# Substitutions in a minibinder against SecB

A phenylalanine sits on a β-strand of the target whose backbone is open to pairing with a partner. The target is the preprotein translocase subunit SecB from Coriobacteriia, and the 77-residue starting minibinder laid its first strand along that edge and its first helix across the neighbouring sheet. All structures and binding effects here came from computation rather than measurement.

Target sequence: MTEITMIAPIQLDDLLLVKSSFQIADSPASKMTQKLGLDFTVRQLESEGGEGLVSLSLTVDTSLVDRENDDEEKLSASVEVVVSAHASLSPDITKEQAEEYLLSNALSMAYGHAKTCIMTVTGLSPAGPVMIPAILPLDIARDYLRKRAGEAKE

Starting binder: RRTAAAEASDLAFEYLKRRYPDRPFDDDEELTIYRIYAALDPDTGAWVAPSGYFDADDEDDLDEFDEEFEELDRRIR

The two are predicted to dock like this:
Amino acid sequence: MTEITMIAPIQLDDLLLVKSSFQIADSPASKMTQKLGLDFTVRQLESEGGEGLVSLSLTVDTSLVDRENDDEEKLSASVEVVVSAHASLSPDITKEQAEEYLLSNALSMAYGHAKTCIMTVTGLSPAGPVMIPAILPLDIARDYLRKRAGEAKE
Amino acid sequence: RRTAAAEASDLAFEYLKRRYPDRPFDDDEELTIYRIYAALDPDTGAWVAPSGYFDADDEDDLDEFDEEFEELDRRIR
Repeated sequence: MTEITMIAPIQLDDLLLVKSSFQIADSPASKMTQKLGLDFTVRQLESEGGEGLVSLSLTVDTSLVDRENDDEEKLSASVEVVVSAHASLSPDITKEQAEEYLLSNALSMAYGHAKTCIMTVTGLSPAGPVMIPAILPLDIARDYLRKRAGEAKE
Repeated sequence: RRTAAAEASDLAFEYLKRRYPDRPFDDDEELTIYRIYAALDPDTGAWVAPSGYFDADDEDDLDEFDEEFEELDRRIR
């Protein structure tokens, strides 16, 4: 038994950038807003037989939009990244609520990877480094599992 | 009907299958895409989001997602 554990007992098998795209459009503005889209799919989430596994794909897209005056909206910049994450519980570890634990950690790591990629790709551009907001991976994982359970009930 | 996000997810999965050829991934599962979105309010500096997620499997949910996104867009103007 470990007295103190500050590192999650999760083996990160892969954390991969699968796609990135970045586009600058007509420019610059005095008043800009930012939009964020976050899509994910879960390809594997298992916690049976002494194994805990998660595989997911996360797409993060974000755009800067100029709304200077009036009725015209102009796209200033857009970024899309796709990240693949695959992780497992460390051998011989049993974890209560393992699916929630695995999913929330995998989402957190995939989103962090996407954030780093977005900042890197945009960093020298006229738009400057683009930031995306903090998320609540545990709350997202809980909502996913609640929705999945509701679909199973019919 | 498939979205760009669904196509990107499939590409990532095909890469994982090549990367781990001995793992028994289940290819036959129906793909469900969970979507959230948010926008930064330029007047307050706060991120604003609608509640909940949208299921991209359903064409009606996709239409609702587009409507919710447009409504969020109007609110932050």

Residues are the binder's unless marked as the target's.

## Trial 1: Ala8Leu and Ala39Ser

With Ala8Leu and Ala39Ser, predicted affinity worsened. Ala8, in the first helix, had rested on target Val82, while Ala39, in the first strand, only grazed the target. Leucine may have crowded the helix, but no reliable pose emerged to show which substitution was responsible.

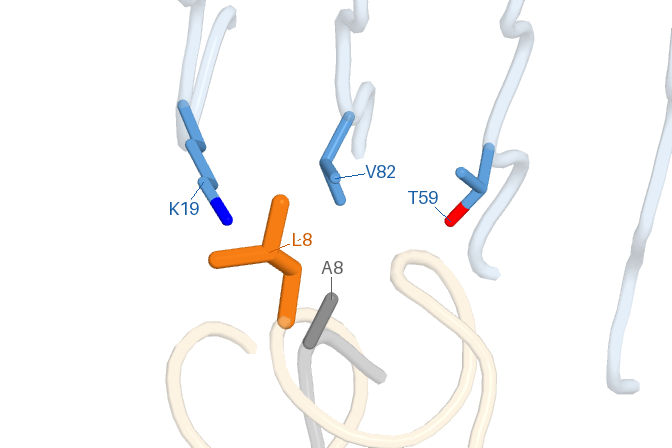
Ala8Leu overlaid on the earlier pose near target Lys19, Thr59 and Val82, with the old side chain gray, the new one orange and target residues blue. Here and below, any dashes link polar atoms that lie close in one sampled model; the discussion ignores those that don't recur across predictions.

## Trial 2: Tyr34Phe and Leu40Phe

Carrying Tyr34Phe and Leu40Phe, the modelled complex appeared as stable as that of the best design so far. Without its hydroxyl, the strand's ring at 34 still met target Phe40 and Tyr144, and added target Leu103. Position 40 stayed paired with target Gln34 but lost a backbone hydrogen bond to target Thr33. The pose shifted, and neither substitution was kept.

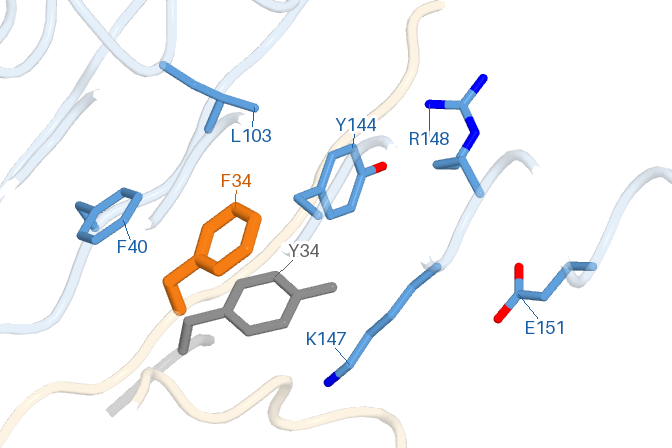
Tyr34Phe with target Phe40, Leu103 and Tyr144.

## Trial 3: Ser9Ala and Ile76Leu

The predicted outcome of Ser9Ala and Ile76Leu was a large loss of binding. Ser9, in the first helix, had hydrogen-bonded to target Thr41 and Arg43, and Ile76, in the second, had leaned on target Arg67. Removing the hydroxyl without replacing its contacts may have been costly, although the variant could not be placed with confidence.

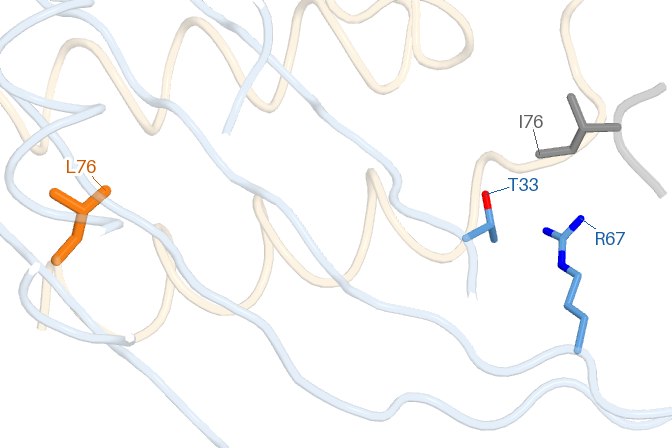
Ile76Leu overlaid on the earlier pose near target Thr33 and Arg67.

## Trial 4: Leu16Phe

With Leu16Phe, the binder was expected to track the best design so far closely. The larger side chain reached from the first helix to target Asp14, Leu53 and His86, where leucine had made little contact. Other helix contacts were lost, including Ser9's bond to target Thr41, perhaps cancelling the gain. Leucine stayed.

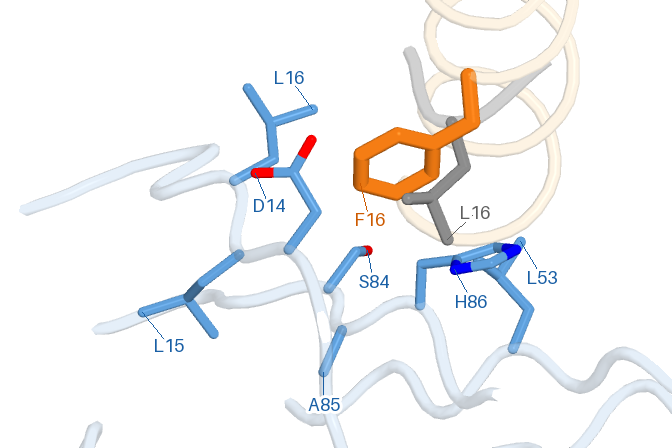
Leu16Phe near target Asp14, Leu53 and His86, with the old binder overlaid on the new pose.

## Trial 5: Phe25Gln and Arg35His

Next to the best design so far, the Phe25Gln and Arg35His variant was predicted to bind worse. Phe25, in a loop, had covered target Gln44 and His86, and Arg35, in the strand, had formed a salt bridge with target Asp39. Shorter, mostly neutral histidine is a poor replacement in such a bridge, but either change could explain the loss, and the pose was uncertain.

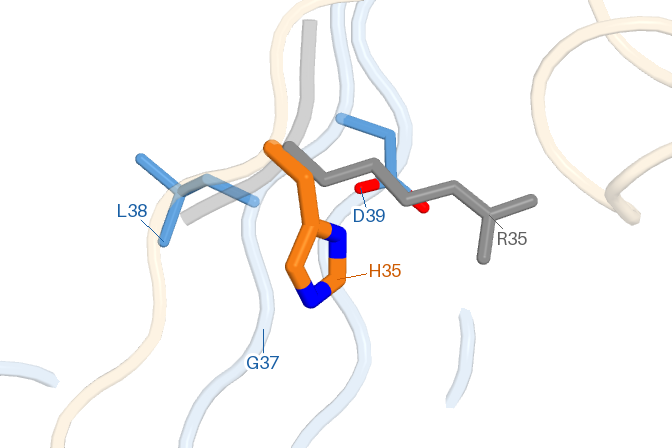
Arg35His with target Gly37, Leu38 and Asp39.

## Trial 6: Thr32Ala

With Thr32Ala, computed affinity fell sharply, and no dependable pose remained. Thr32 had only brushed target Phe40 and Thr41, so contacts do not explain the drop. Alanine lacks a hydroxyl and favors helices, which may have unsettled the strand.

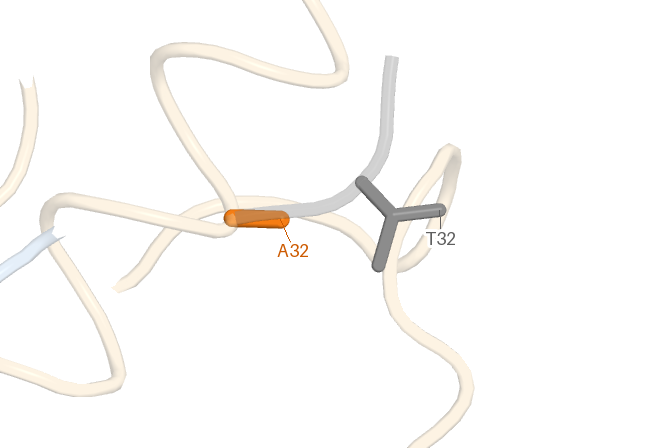
Thr32Ala overlaid on the earlier pose, with no target residue near enough to draw.

## Trial 7: Ser9Phe, Tyr20Phe, Arg23Gln and Pro42Leu

Carrying Ser9Phe, Tyr20Phe, Arg23Gln and Pro42Leu, the modelled complex appeared about as stable as before. Phe9 exchanged hydrogen bonds for broad packing on the target sheet, including Thr41, Ser55 and Val82. In the loops, Phe20 lost its bonds to target Asp13 and Asp14, Gln23 traded a salt bridge with target Asp13 for a hydrogen bond to target Glu51, and Leu42 reached target Met32 and Val65. New packing may have offset the lost polar contacts. None was kept.

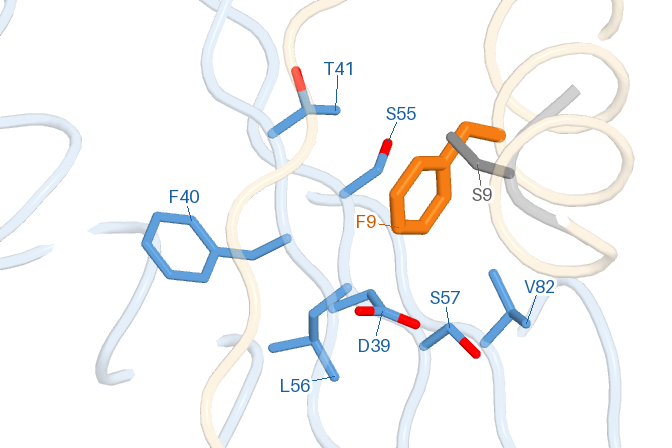
Ser9Phe with target Asp39, Thr41, Ser55 and Val82.

## Trial 8: Tyr34Phe and Tyr37Arg

The predicted outcome of Tyr34Phe and Tyr37Arg was an improvement, and both were carried forward. Phe34 kept its contacts and added target Ile140 and Asp143. Tyr37 had hardly met the target, whereas arginine lay over target Gly37 and formed a salt bridge with target Asp39. A second positive charge suits that acid, though neither substitution was tried alone.

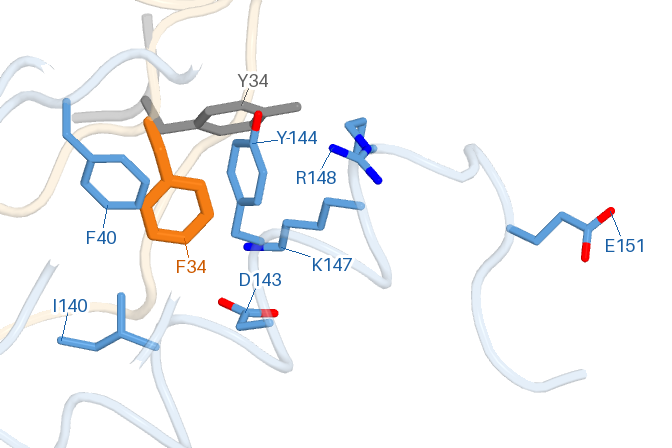
Tyr34Phe with target Phe40, Ile140, Asp143 and Tyr144.

## Trial 9: Arg23Glu and Glu29Gln

With Arg23Glu and Glu29Gln, the binder was expected to match the best design so far. Position 23 lost a hydrogen bond to target His86 but still touched it, and position 29 left target Arg43. These loop charges seemed to matter little together, and the pair was dropped.

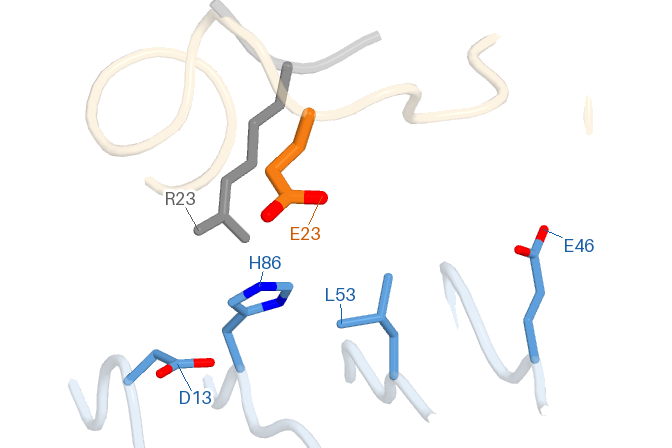
Arg23Glu with target Asp13, Glu46, Leu53 and His86.

## Trial 10: Ala12Glu, Tyr20Val, Phe34Val and Ala38Phe

The variant with Ala12Glu, Tyr20Val, Phe34Val and Ala38Phe was predicted to bind far worse than the best design so far. It put a charge where Ala12 had met hydrophobic target Val18, removed Tyr20's bond to target Asp14, shrank the ring on target Phe40, and added bulk where Ala38 paired with target Leu36. Without a trustworthy pose, the causes could not be separated.

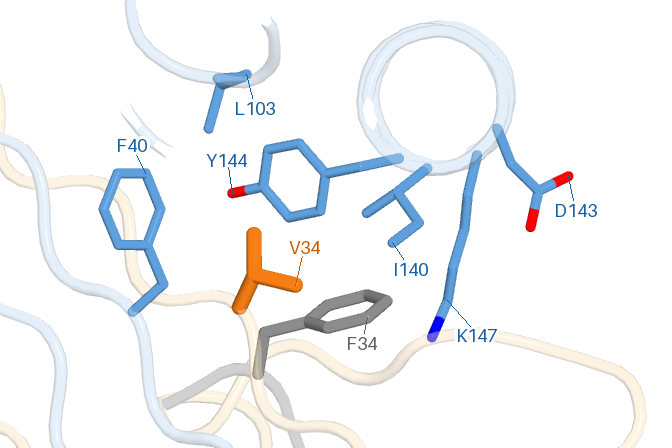
Phe34Val with target Phe40, Ile140 and Tyr144.

## Trial 11: Ile33Val and Pro42Met

With Ile33Val and Pro42Met, predicted affinity was maintained. The shorter valine withdrew from target Asp39, while methionine settled on target Met32 and Thr33, which proline had only skimmed. The effects may have balanced, and neither change was kept.

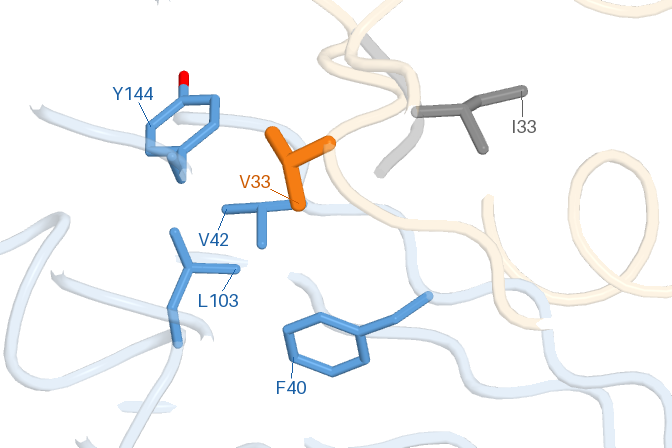
Ile33Val near target Phe40, Val42 and Tyr144, with the old binder overlaid on the new pose.

## Trial 12: Glu29Asp and Leu40Asn

Carrying Glu29Asp and Leu40Asn, the modelled complex appeared equally stable. Asp29 lost touch with target Arg43. Asn40 gave up a bond to target Thr33 but stayed paired with target Gln34, as phenylalanine had, suggesting that the backbone mattered more than the side chain there. Both were set aside.

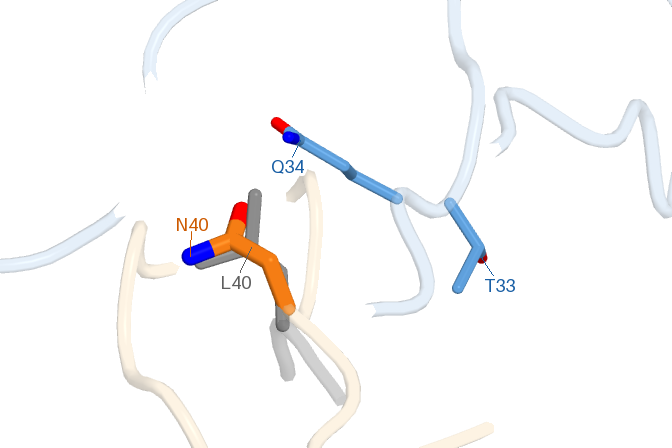
Leu40Asn with target Thr33 and Gln34.

## Trial 13: Pro24Glu and Pro50Met

The predicted outcome of Pro24Glu and Pro50Met was a large improvement, and both were retained. Their own contacts do not explain it: position 24 stayed at the fringe, and position 50 had no stable contact before or after. Removing prolines may have let the loop and second strand relax. Tyr53 now lay on target Tyr144 and Arg148, while Gly52 and Phe54 released that helix.

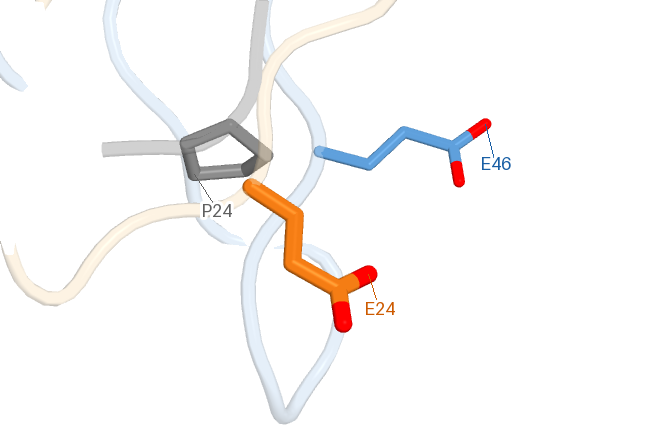
Pro24Glu with target Glu46.

## Trial 14: Leu31Pro

With Leu31Pro, the binder was expected to outbind the best design so far, and proline was adopted. Leucine had rested on target Thr41, whereas proline made no lasting contact, so the benefit was probably indirect. In the first helix, Ala8 moved from target Val82 to target Val18, and Ser9 exchanged its bond to target Thr41 for a backbone bond to target Ser55.

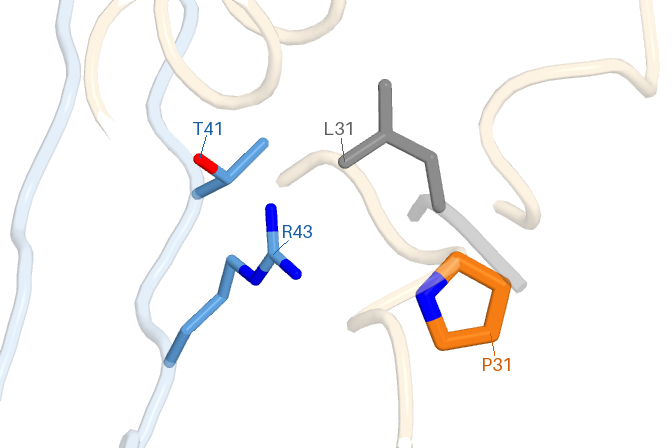
Leu31Pro with target Thr41 and Arg43.

## Trial 15: Pro31Leu, Thr32Ser, Ala49Val and Arg77Gln

The variant with Pro31Leu, Thr32Ser, Ala49Val and Arg77Gln was predicted to bind better than the best design so far, and all four were kept. Ser32 gained a backbone hydrogen bond to target Thr41, plausibly extending the strand pairing, while the other three made little or no contact. Proline at 31 was evidently dispensable in this combination.

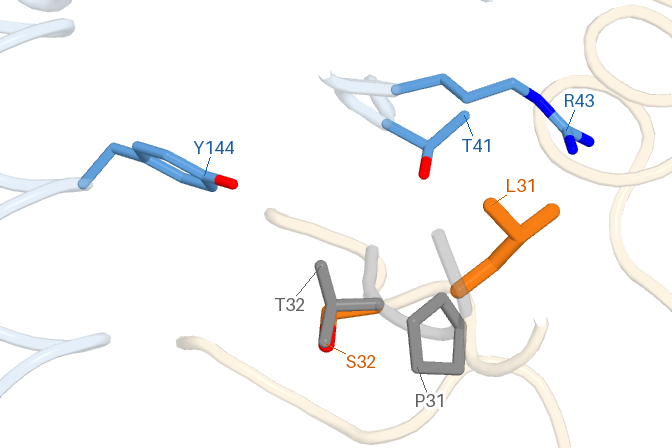
Thr32Ser and Pro31Leu with target Thr41, Arg43 and Tyr144.

## Trial 16: Ala5Gly, Arg19Tyr, Asp28Pro and Phe34Leu

With Ala5Gly, Arg19Tyr, Asp28Pro and Phe34Leu, computed affinity worsened. Gly5 lost its packing on target Asp39, Tyr19 could not replace the salt bridge to target Asp14, and Leu34 no longer reached target Asp143 or Lys147. Position 28 remained peripheral. Any of these changes may have contributed.

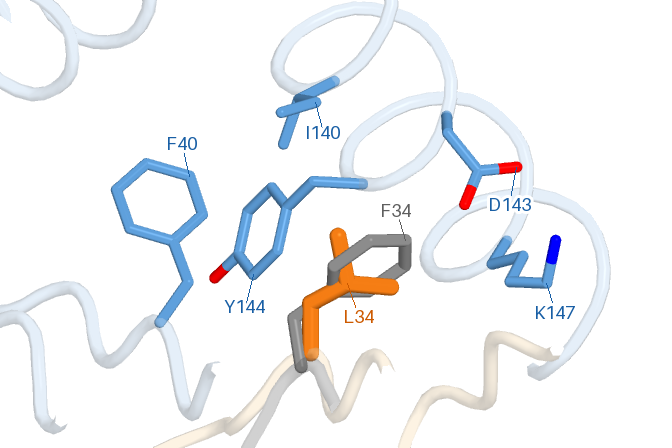
Phe34Leu with target Phe40, Asp143, Tyr144 and Lys147.

## Trial 17: Ala5Ile

Carrying Ala5Ile, the modelled complex appeared less stable than that of the best design so far. Isoleucine kept the contact with target Asp39 and added target Thr41, Ser55, Leu56 and Ser57. However, Ser9 lost its bond to target Ser55 and Ala39 left target Lys35. Branched bulk on this polar patch may have displaced the helix.

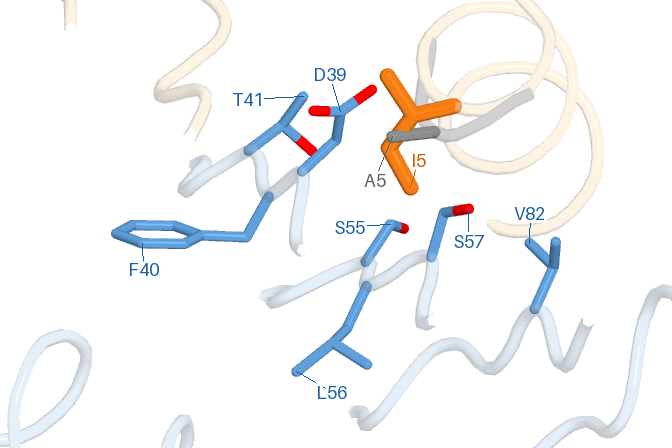
Ala5Ile with target Asp39, Thr41, Ser55 and Ser57.

## The best design

The design from trial 15 was the best overall, with a confidently modelled interface and far stronger predicted binding than the start. It carried Pro24Glu, Thr32Ser, Tyr34Phe, Tyr37Arg, Ala49Val, Pro50Met and Arg77Gln.

Final binder: RRTAAAEASDLAFEYLKRRYPDREFDDDEELSIFRIRAALDPDTGAWVVMSGYFDADDEDDLDEFDEEFEELDRRIQ

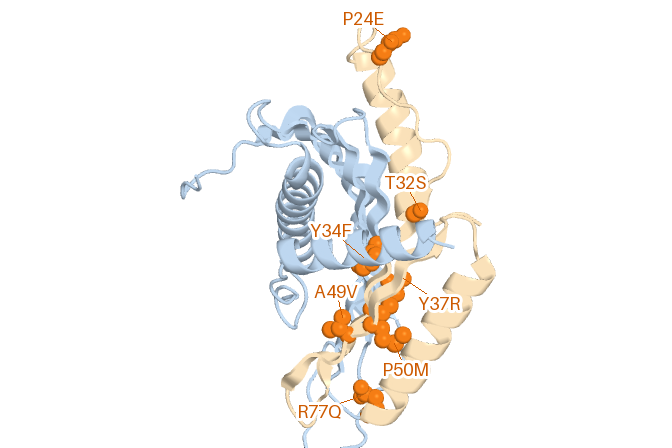
The final complex, with the target pale blue, the binder pale orange and side chains that differ from the start as orange spheres.

## What the target wants

The predictions favor a strand whose backbone at 32, 34, 36, 38 and 40 bonds to target Thr41, Phe40, Leu38, Leu36 and Gln34, respectively. The best design had an aromatic ring at 34 against target Phe40 and Tyr144, arginines at 35 and 37 beside target Asp39, and a small hydroxyl side chain at 32.

Along the first helix, they favor alanines at 5, 8 and 12 and a positive charge at 19 for target Asp14. Position 9 appeared to need either hydrogen bonding or broad packing. On the second strand, aromatic Trp47 and Tyr53 covered target Pro133 and Tyr144, respectively.

The models argue against alanine at 32, isoleucine at 5 and keeping both prolines at 24 and 50. Shrinking the ring at 34 or removing the arginines at 19 or 35 also looked unfavorable, though only in combinations. Extra contacts alone did not ensure better predicted binding.